The target is Centromere protein X, from Percomorphaceae.

Target sequence: MTNPYAERQVSHSGVNMAEKNEDIGFKKDTISKLLSSFFKEDKTRLSGDAVLLVAEMLKVFVREAAVRSQKQAASEDCDQVDIEHFEKILPQLLMDF

Starting minibinder sequence: PKEPIKRIGKIMVDVPKKDLRENPSEEKRAQLRAAEEAYEELEAIDDDDDNDDEAVDLLLKILLSVLYALHPAFFRAVAAAQ

In silico complex, binder last:
Amino acid sequence: MTNPYAERQVSHSGVNMAEKNEDIGFKKDTISKLLSSFFKEDKTRLSGDAVLLVAEMLKVFVREAAVRSQKQAASEDCDQVDIEHFEKILPQLLMDF
Amino acid sequence: PKEPIKRIGKIMVDVPKKDLRENPSEEKRAQLRAAEEAYEELEAIDDDDDNDDEAVDLLLKILLSVLYALHPAFFRAVAAAQ
Repeated sequence: MTNPYAERQVSHSGVNMAEKNEDIGFKKDTISKLLSSFFKEDKTRLSGDAVLLVAEMLKVFVREAAVRSQKQAASEDCDQVDIEHFEKILPQLLMDF
Repeated sequence: PKEPIKRIGKIMVDVPKKDLRENPSEEKRAQLRAAEEAYEELEAIDDDDDNDDEAVDLLLKILLSVLYALHPAFFRAVAAAQ
């Protein structure tokens, strides 16, 4: 069993953060459909390895988002990470990835 | 209750818009168009309905399209792994 911990919410706000990439671990069908559209293949042969690679990439993304959001909250003297912290770090995270 | 998701989607789409203006590419433009279309669908979702799964799927689509636009080498490597 892969560690789903990295796919969890980026913040512990409990309402809005839970929806950001929370279901990545069980969204293989969604990832598969999206990959098929990107690669324009006759999709019946989309590799399970390709889906797993993208799923692992998304886990890394979510983990990094959580780390940066926590640092952002700390820099603002906040006790809790909130969605606004994620919103602030998101542009640079997208560029750095 | 979908307002934060829509805000995040907007932020995601805006990033490659700036990058595309500075570094034009047909590949980036195609992926940005896909992200913009998914965002338009996300914005159209009724906040009152129980369509949270649809909203999350659209946000994931936006994220993947944006990451493809910004970092196409990774997605080409994924294609080669097929």

All structures and binding outcomes described here were predicted computationally, and none was measured in an experiment.

## Variant 1: D52R

D52R, in binder helix 3, was predicted to be advantageous, and this variant became the parent. Neither Asp52 nor Arg52 made a lasting contact with the target, so the contacts did not explain the gain. Reversing the charge may have eased repulsion within this very acidic stretch of the binder.

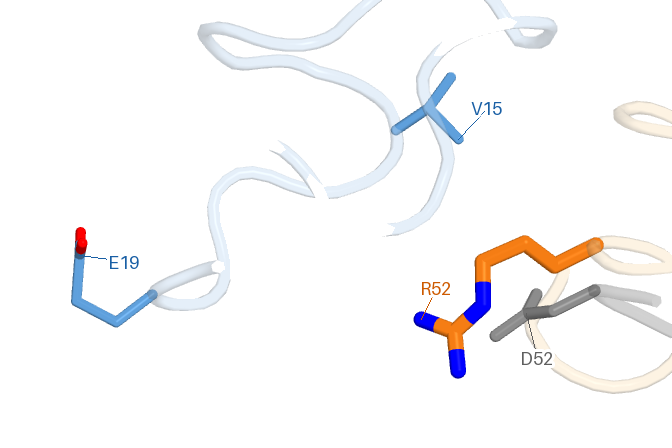
D52R with target Val15 and Glu19, showing the old side chain in gray, the new one in orange and target residues in blue. These views use one predicted model apiece and draw its polar contacts as dashes; some don't hold up in repeat predictions, and the text doesn't count them.

## Variant 2: V15W/V56D

The pair V15W/V56D was predicted to be severely damaging and was dropped. In helix 1, binder Val15 had rested against target Pro91, Leu94 and Met95, whereas Trp15 lost Leu94. In helix 3, Val56 had no stable partner, and Asp56 only grazed target Asp23. New contacts elsewhere, including a salt bridge from binder Asp57 to target Lys27, did not compensate. The bulky ring, the pairing of like charges, or both could have been responsible.

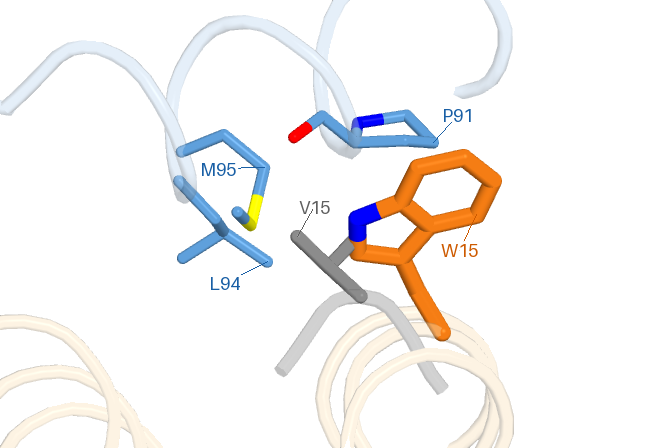
V15W with target Pro91, Leu94 and Met95.

## Variant 3: I8M/I11V

Predicted binding stayed about level with I8M/I11V in helix 1, so the parent was kept. Binder Met8 retained target Ile83, Phe86 and Leu90 but lost Glu87, while the smaller Val11 still reached target Glu87, Leu90 and Pro91. The binder shifted, and its Met12 lost target Leu94. This surface appeared to accommodate modest changes in hydrophobic shape.

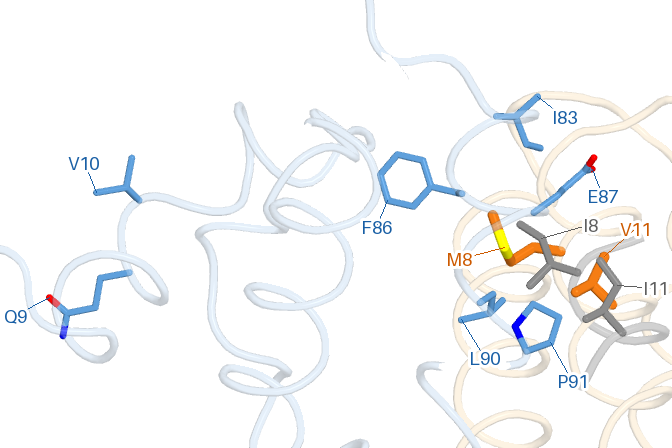
I8M/I11V with target residues including Ile83, Phe86, Glu87, Leu90 and Pro91.

## Variant 4: F75I

F75I, in helix 4, was predicted to be tolerated but was not adopted. Binder Phe75 had lain against target Phe38 and Phe39, and Ile75 kept no consistent contact. These aromatic contacts therefore seemed dispensable in this parent.

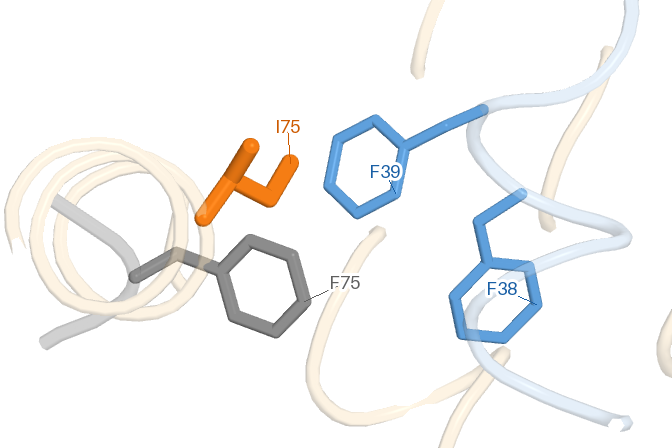
F75I with target Phe38 and Phe39.

## Variant 5: V56T

The V56T variant was expected to bind much like the parent, which stayed in place. Threonine put a hydroxyl where binder Val56 had a methyl group, and it merely brushed target Arg8 and Gln9. With no firm contact beforehand, there was probably little to lose.

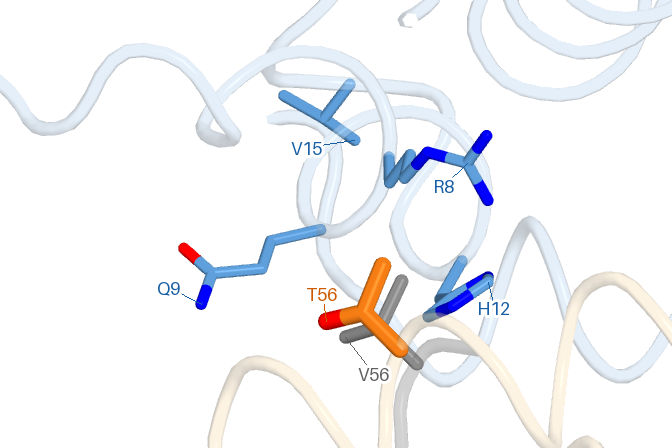
V56T with target Arg8, Gln9, His12 and Val15.

## Variant 6: K61M/L67F

Together, the helix 3 mutations K61M/L67F were predicted to be neutral and were not carried forward. Binder Met61 touched target Leu34 as lysine had, suggesting that this contact needed no charge. Binder Phe67 kept leucine's contacts with target Phe61 and Phe97 and added Met57, without a net benefit for the pair.

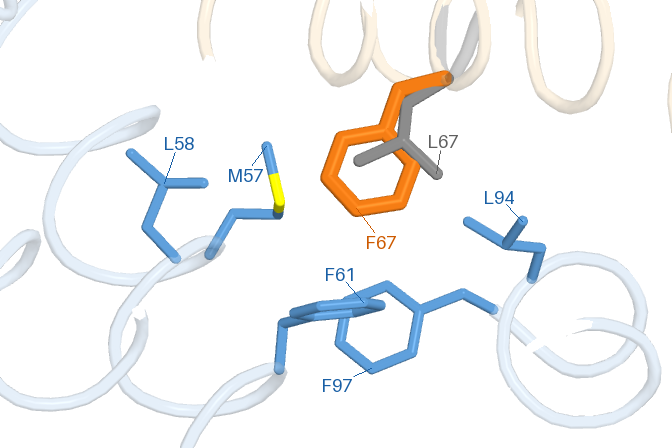
L67F with target Met57, Leu58, Phe61, Leu94 and Phe97.

## Variant 7: V56A

V56A was predicted to be tolerated, leaving the parent unchanged. Neither valine nor alanine at binder position 56 engaged the target consistently. As with threonine, the result suggested that valine's hydrophobic bulk contributed little here.

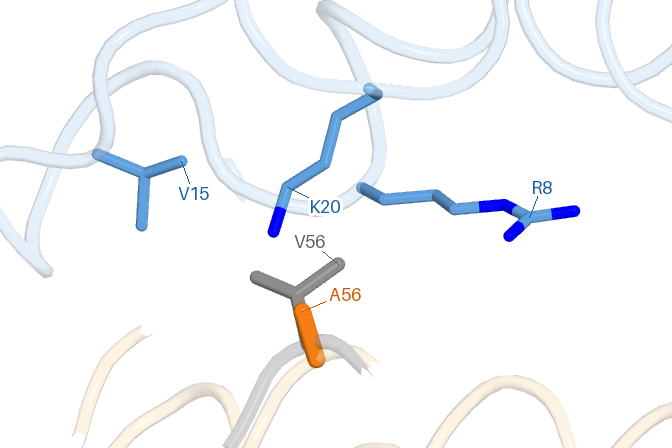
V56A with target Arg8, Val15 and Lys20.

## Variant 8: L64R/A81S

With L64R/A81S, the design was expected to be a far weaker binder and was discarded. In the parent, Leu64 of helix 3 touched target Leu58, and the backbone of Ala81 in helix 4 hydrogen-bonded to target Ser47. The variant could not be placed reliably on the target. Burying arginine's charge among hydrophobic residues was a plausible cause, although the mutations were not tested separately.

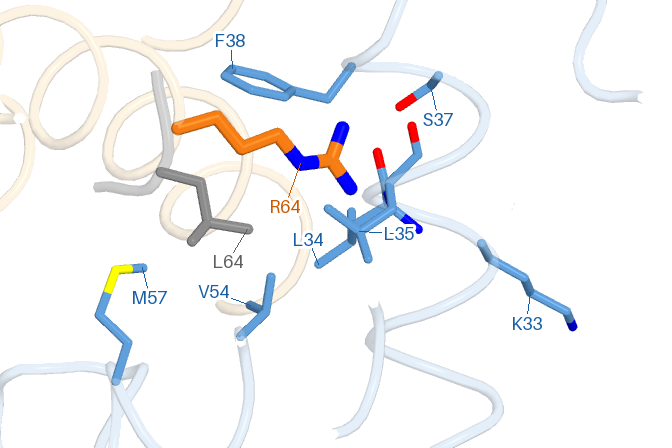
L64R laid onto the parent's pose, with target residues including Leu34, Phe38, Val54 and Met57.

## Variant 9: Y68F

Y68F, in helix 3, gave what was expected to be a stronger binder, and it became the new parent. Both Tyr68 and Phe68 leaned on target Phe38, so the contacts alone did not account for the improvement. Removing the hydroxyl may have suited this nonpolar site, since a partly buried polar group is costly unless it finds a hydrogen-bond partner.

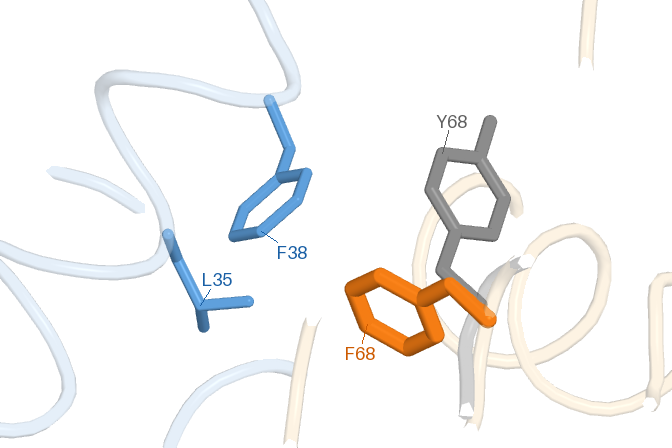
Y68F with target Leu35 and Phe38.

## Variant 10: V15I

V15I made little difference to predicted binding and was not retained. Like valine, binder Ile15 met target Pro91, Leu94 and Met95, while binder Arg7 lost its close packing with target Glu87. The patch apparently had room for an extra carbon but did not reward it.

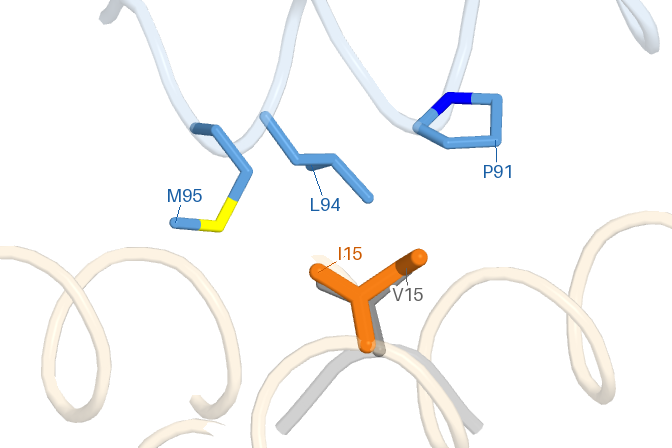
V15I with target Pro91, Leu94 and Met95.

## Variant 11: I11L/L64Y

The combination I11L/L64Y was predicted to be damaging, and the parent stood. Binder Leu11 preserved the contacts with target Glu87, Leu90 and Pro91. In this parent Leu64 touched target Phe38 and Val54; Tyr64 kept Phe38, lost Val54, and settled against target Leu34, hydrogen-bonding to its backbone.

Binder Arg7, Ser65 and Phe75 also lost their packing with target Glu87, Phe38 and Phe39, respectively. The larger tyrosine may have disturbed the surrounding fit, though a contribution from I11L could not be excluded.

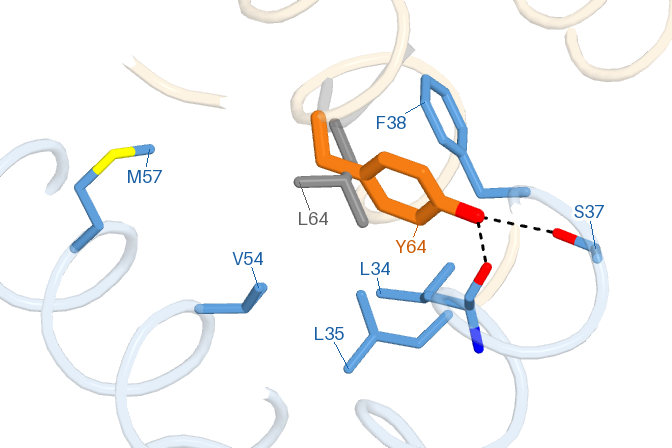
L64Y with target residues including Leu34, Phe38 and Val54.

## Variant 12: V15M

V15M was predicted to be tolerated and did not replace the parent. Binder Met15 maintained valine's contacts with target Pro91, Leu94 and Met95. Valine, isoleucine and methionine thus seemed interchangeable here, and all reached Leu94, which tryptophan had not.

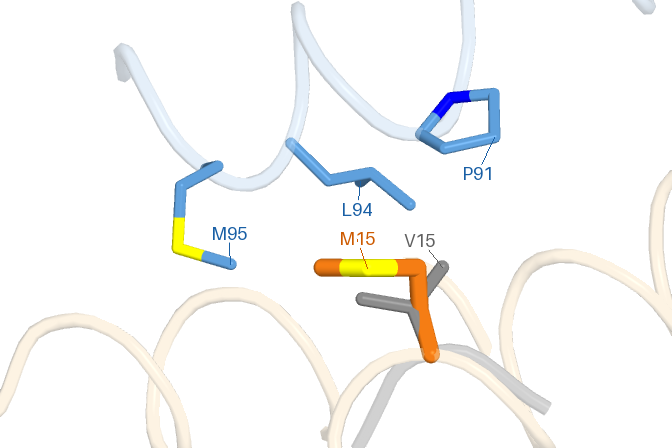
V15M with target Pro91, Leu94 and Met95.

## Variant 13: R7K

No appreciable change in binding was expected from R7K in helix 1, and the parent kept its arginine. Binder Lys7 reproduced both the packing and the salt bridge with target Glu87. Either long, positively charged side chain appeared adequate.

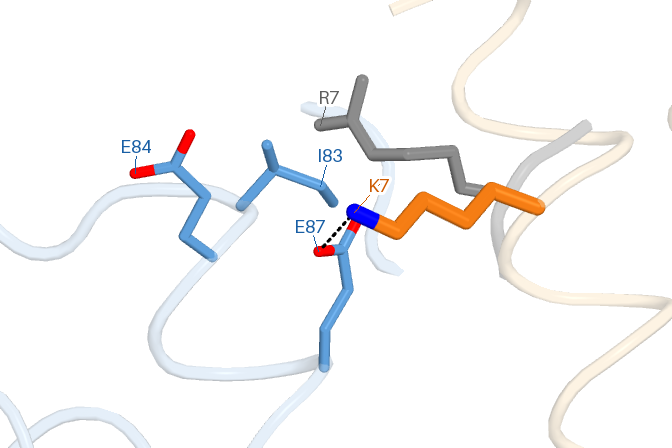
R7K with target Ile83, Glu84 and Glu87.

## Variant 14: S65D

In helix 3, S65D was predicted to be neutral and was set aside. Binder Asp65 touched target Phe38 just as serine had, and binder Gln82 gained a hydrogen bond to the backbone of target Ser47. Position 65 may have been exposed enough for the new charge to stay hydrated.

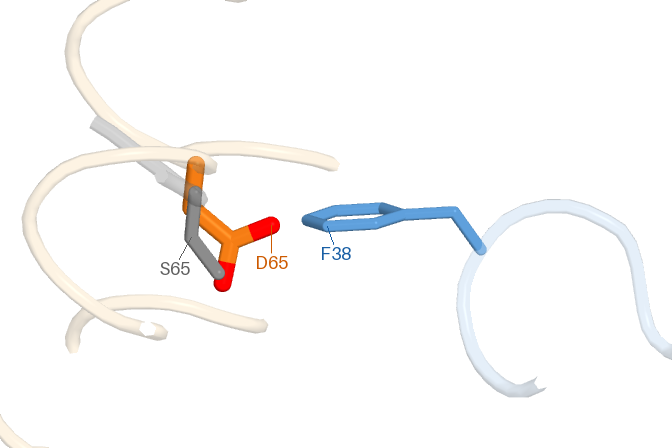
S65D with target Phe38.

## Variant 15: L63M

The L63M variant was expected to bind about as well as the parent and was not taken further. In helix 3, binder Met63 kept target Phe61 and also reached Leu58, while binder Leu67 picked up target Leu94. The added contacts brought no clear gain, perhaps because fixing a flexible methionine in place carries its own cost.

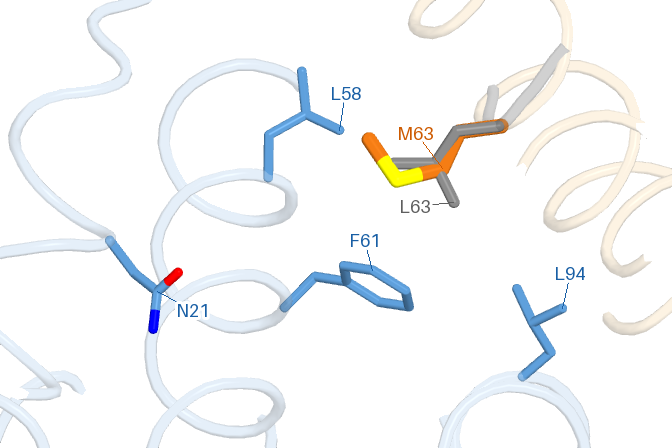
L63M with target Asn21, Leu58, Phe61 and Leu94.

## Variant 16: F74I/A81L

F74I/A81L, in helix 4, was predicted to be advantageous, and both mutations entered the parent. Binder Ile74 retained phenylalanine's contact with target Met57 and added Phe97. Binder Leu81 preserved alanine's backbone hydrogen bond to target Ser47 and its contacts with Asp49 and Ala50, while extending to target Leu53. Better hydrophobic packing at either site could have produced the gain, so neither mutation could be credited alone.

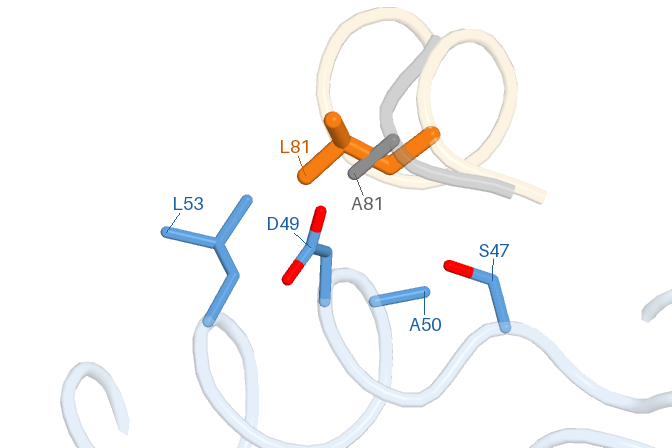
A81L with target Ser47, Asp49, Ala50 and Leu53.

## Variant 17: L59P

L59P was predicted to be highly damaging and was rejected. Binder Leu59 had made only a glancing contact with target Lys20, yet the proline variant had no dependable binding arrangement. Proline lacks the backbone amide hydrogen that a helix needs, so it probably disrupted helix 3, which presented much of the interface.

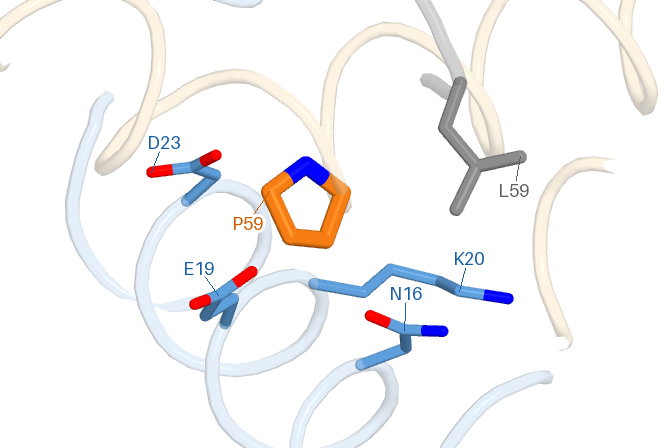
L59P laid onto the parent's pose, with target Asn16, Glu19, Lys20 and Asp23.

## The resulting design

The best design was variant 16, carrying D52R/Y68F/F74I/A81L. It was expected to be a far stronger binder than the starting design, and its interface was modelled with confidence.

Final sequence: PKEPIKRIGKIMVDVPKKDLRENPSEEKRAQLRAAEEAYEELEAIDDDDDNRDEAVDLLLKILLSVLFALHPAIFRAVAALQ

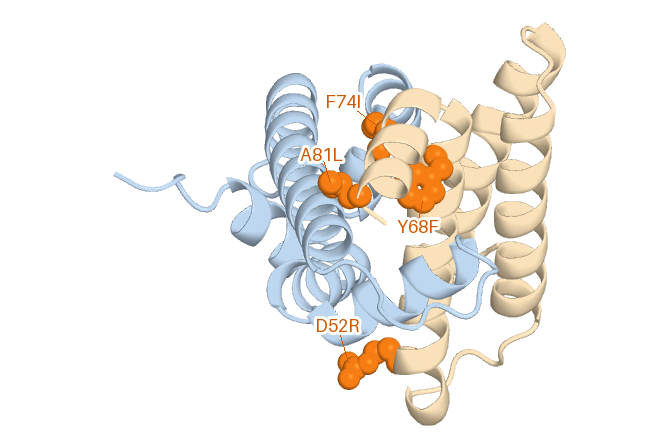
The whole final complex, with the target in pale blue, the binder in pale orange and the side chains changed from the start as orange spheres.

## What the target wanted

The predictions favored a broad hydrophobic face spread over three binder helices. In helix 1, positions 8, 11, 12 and 15 covered the target surface from Ile83 to Met95 with medium-sized nonpolar side chains. Arginine or lysine at position 7 paired with target Glu87.

In helix 3, binder Leu60, Leu63, Leu64 and Leu67 met the hydrophobic surface that included target Leu34, Phe38, Leu58 and Phe61. The predictions favored keeping leucine at 64 and using phenylalanine instead of tyrosine at 68. In the following loop, binder His71 hydrogen-bonded to the backbone of target Leu94.

In helix 4, the favored combination was Ile74 against target Met57 and Phe97, with Leu81 reaching target Leu53. Binder Val78 and Ala79 covered target Phe39. Outside the direct interface, arginine was preferred to aspartate at binder position 52.

The predictions argued against proline at position 59 and against V15W/V56D, L64R/A81S and I11L/L64Y. By inference from those pairs, the changes to avoid were a charged or bulky polar residue at 64, a very large ring at 15 and an acid at 56. Extra contacts alone did not reliably improve predicted binding.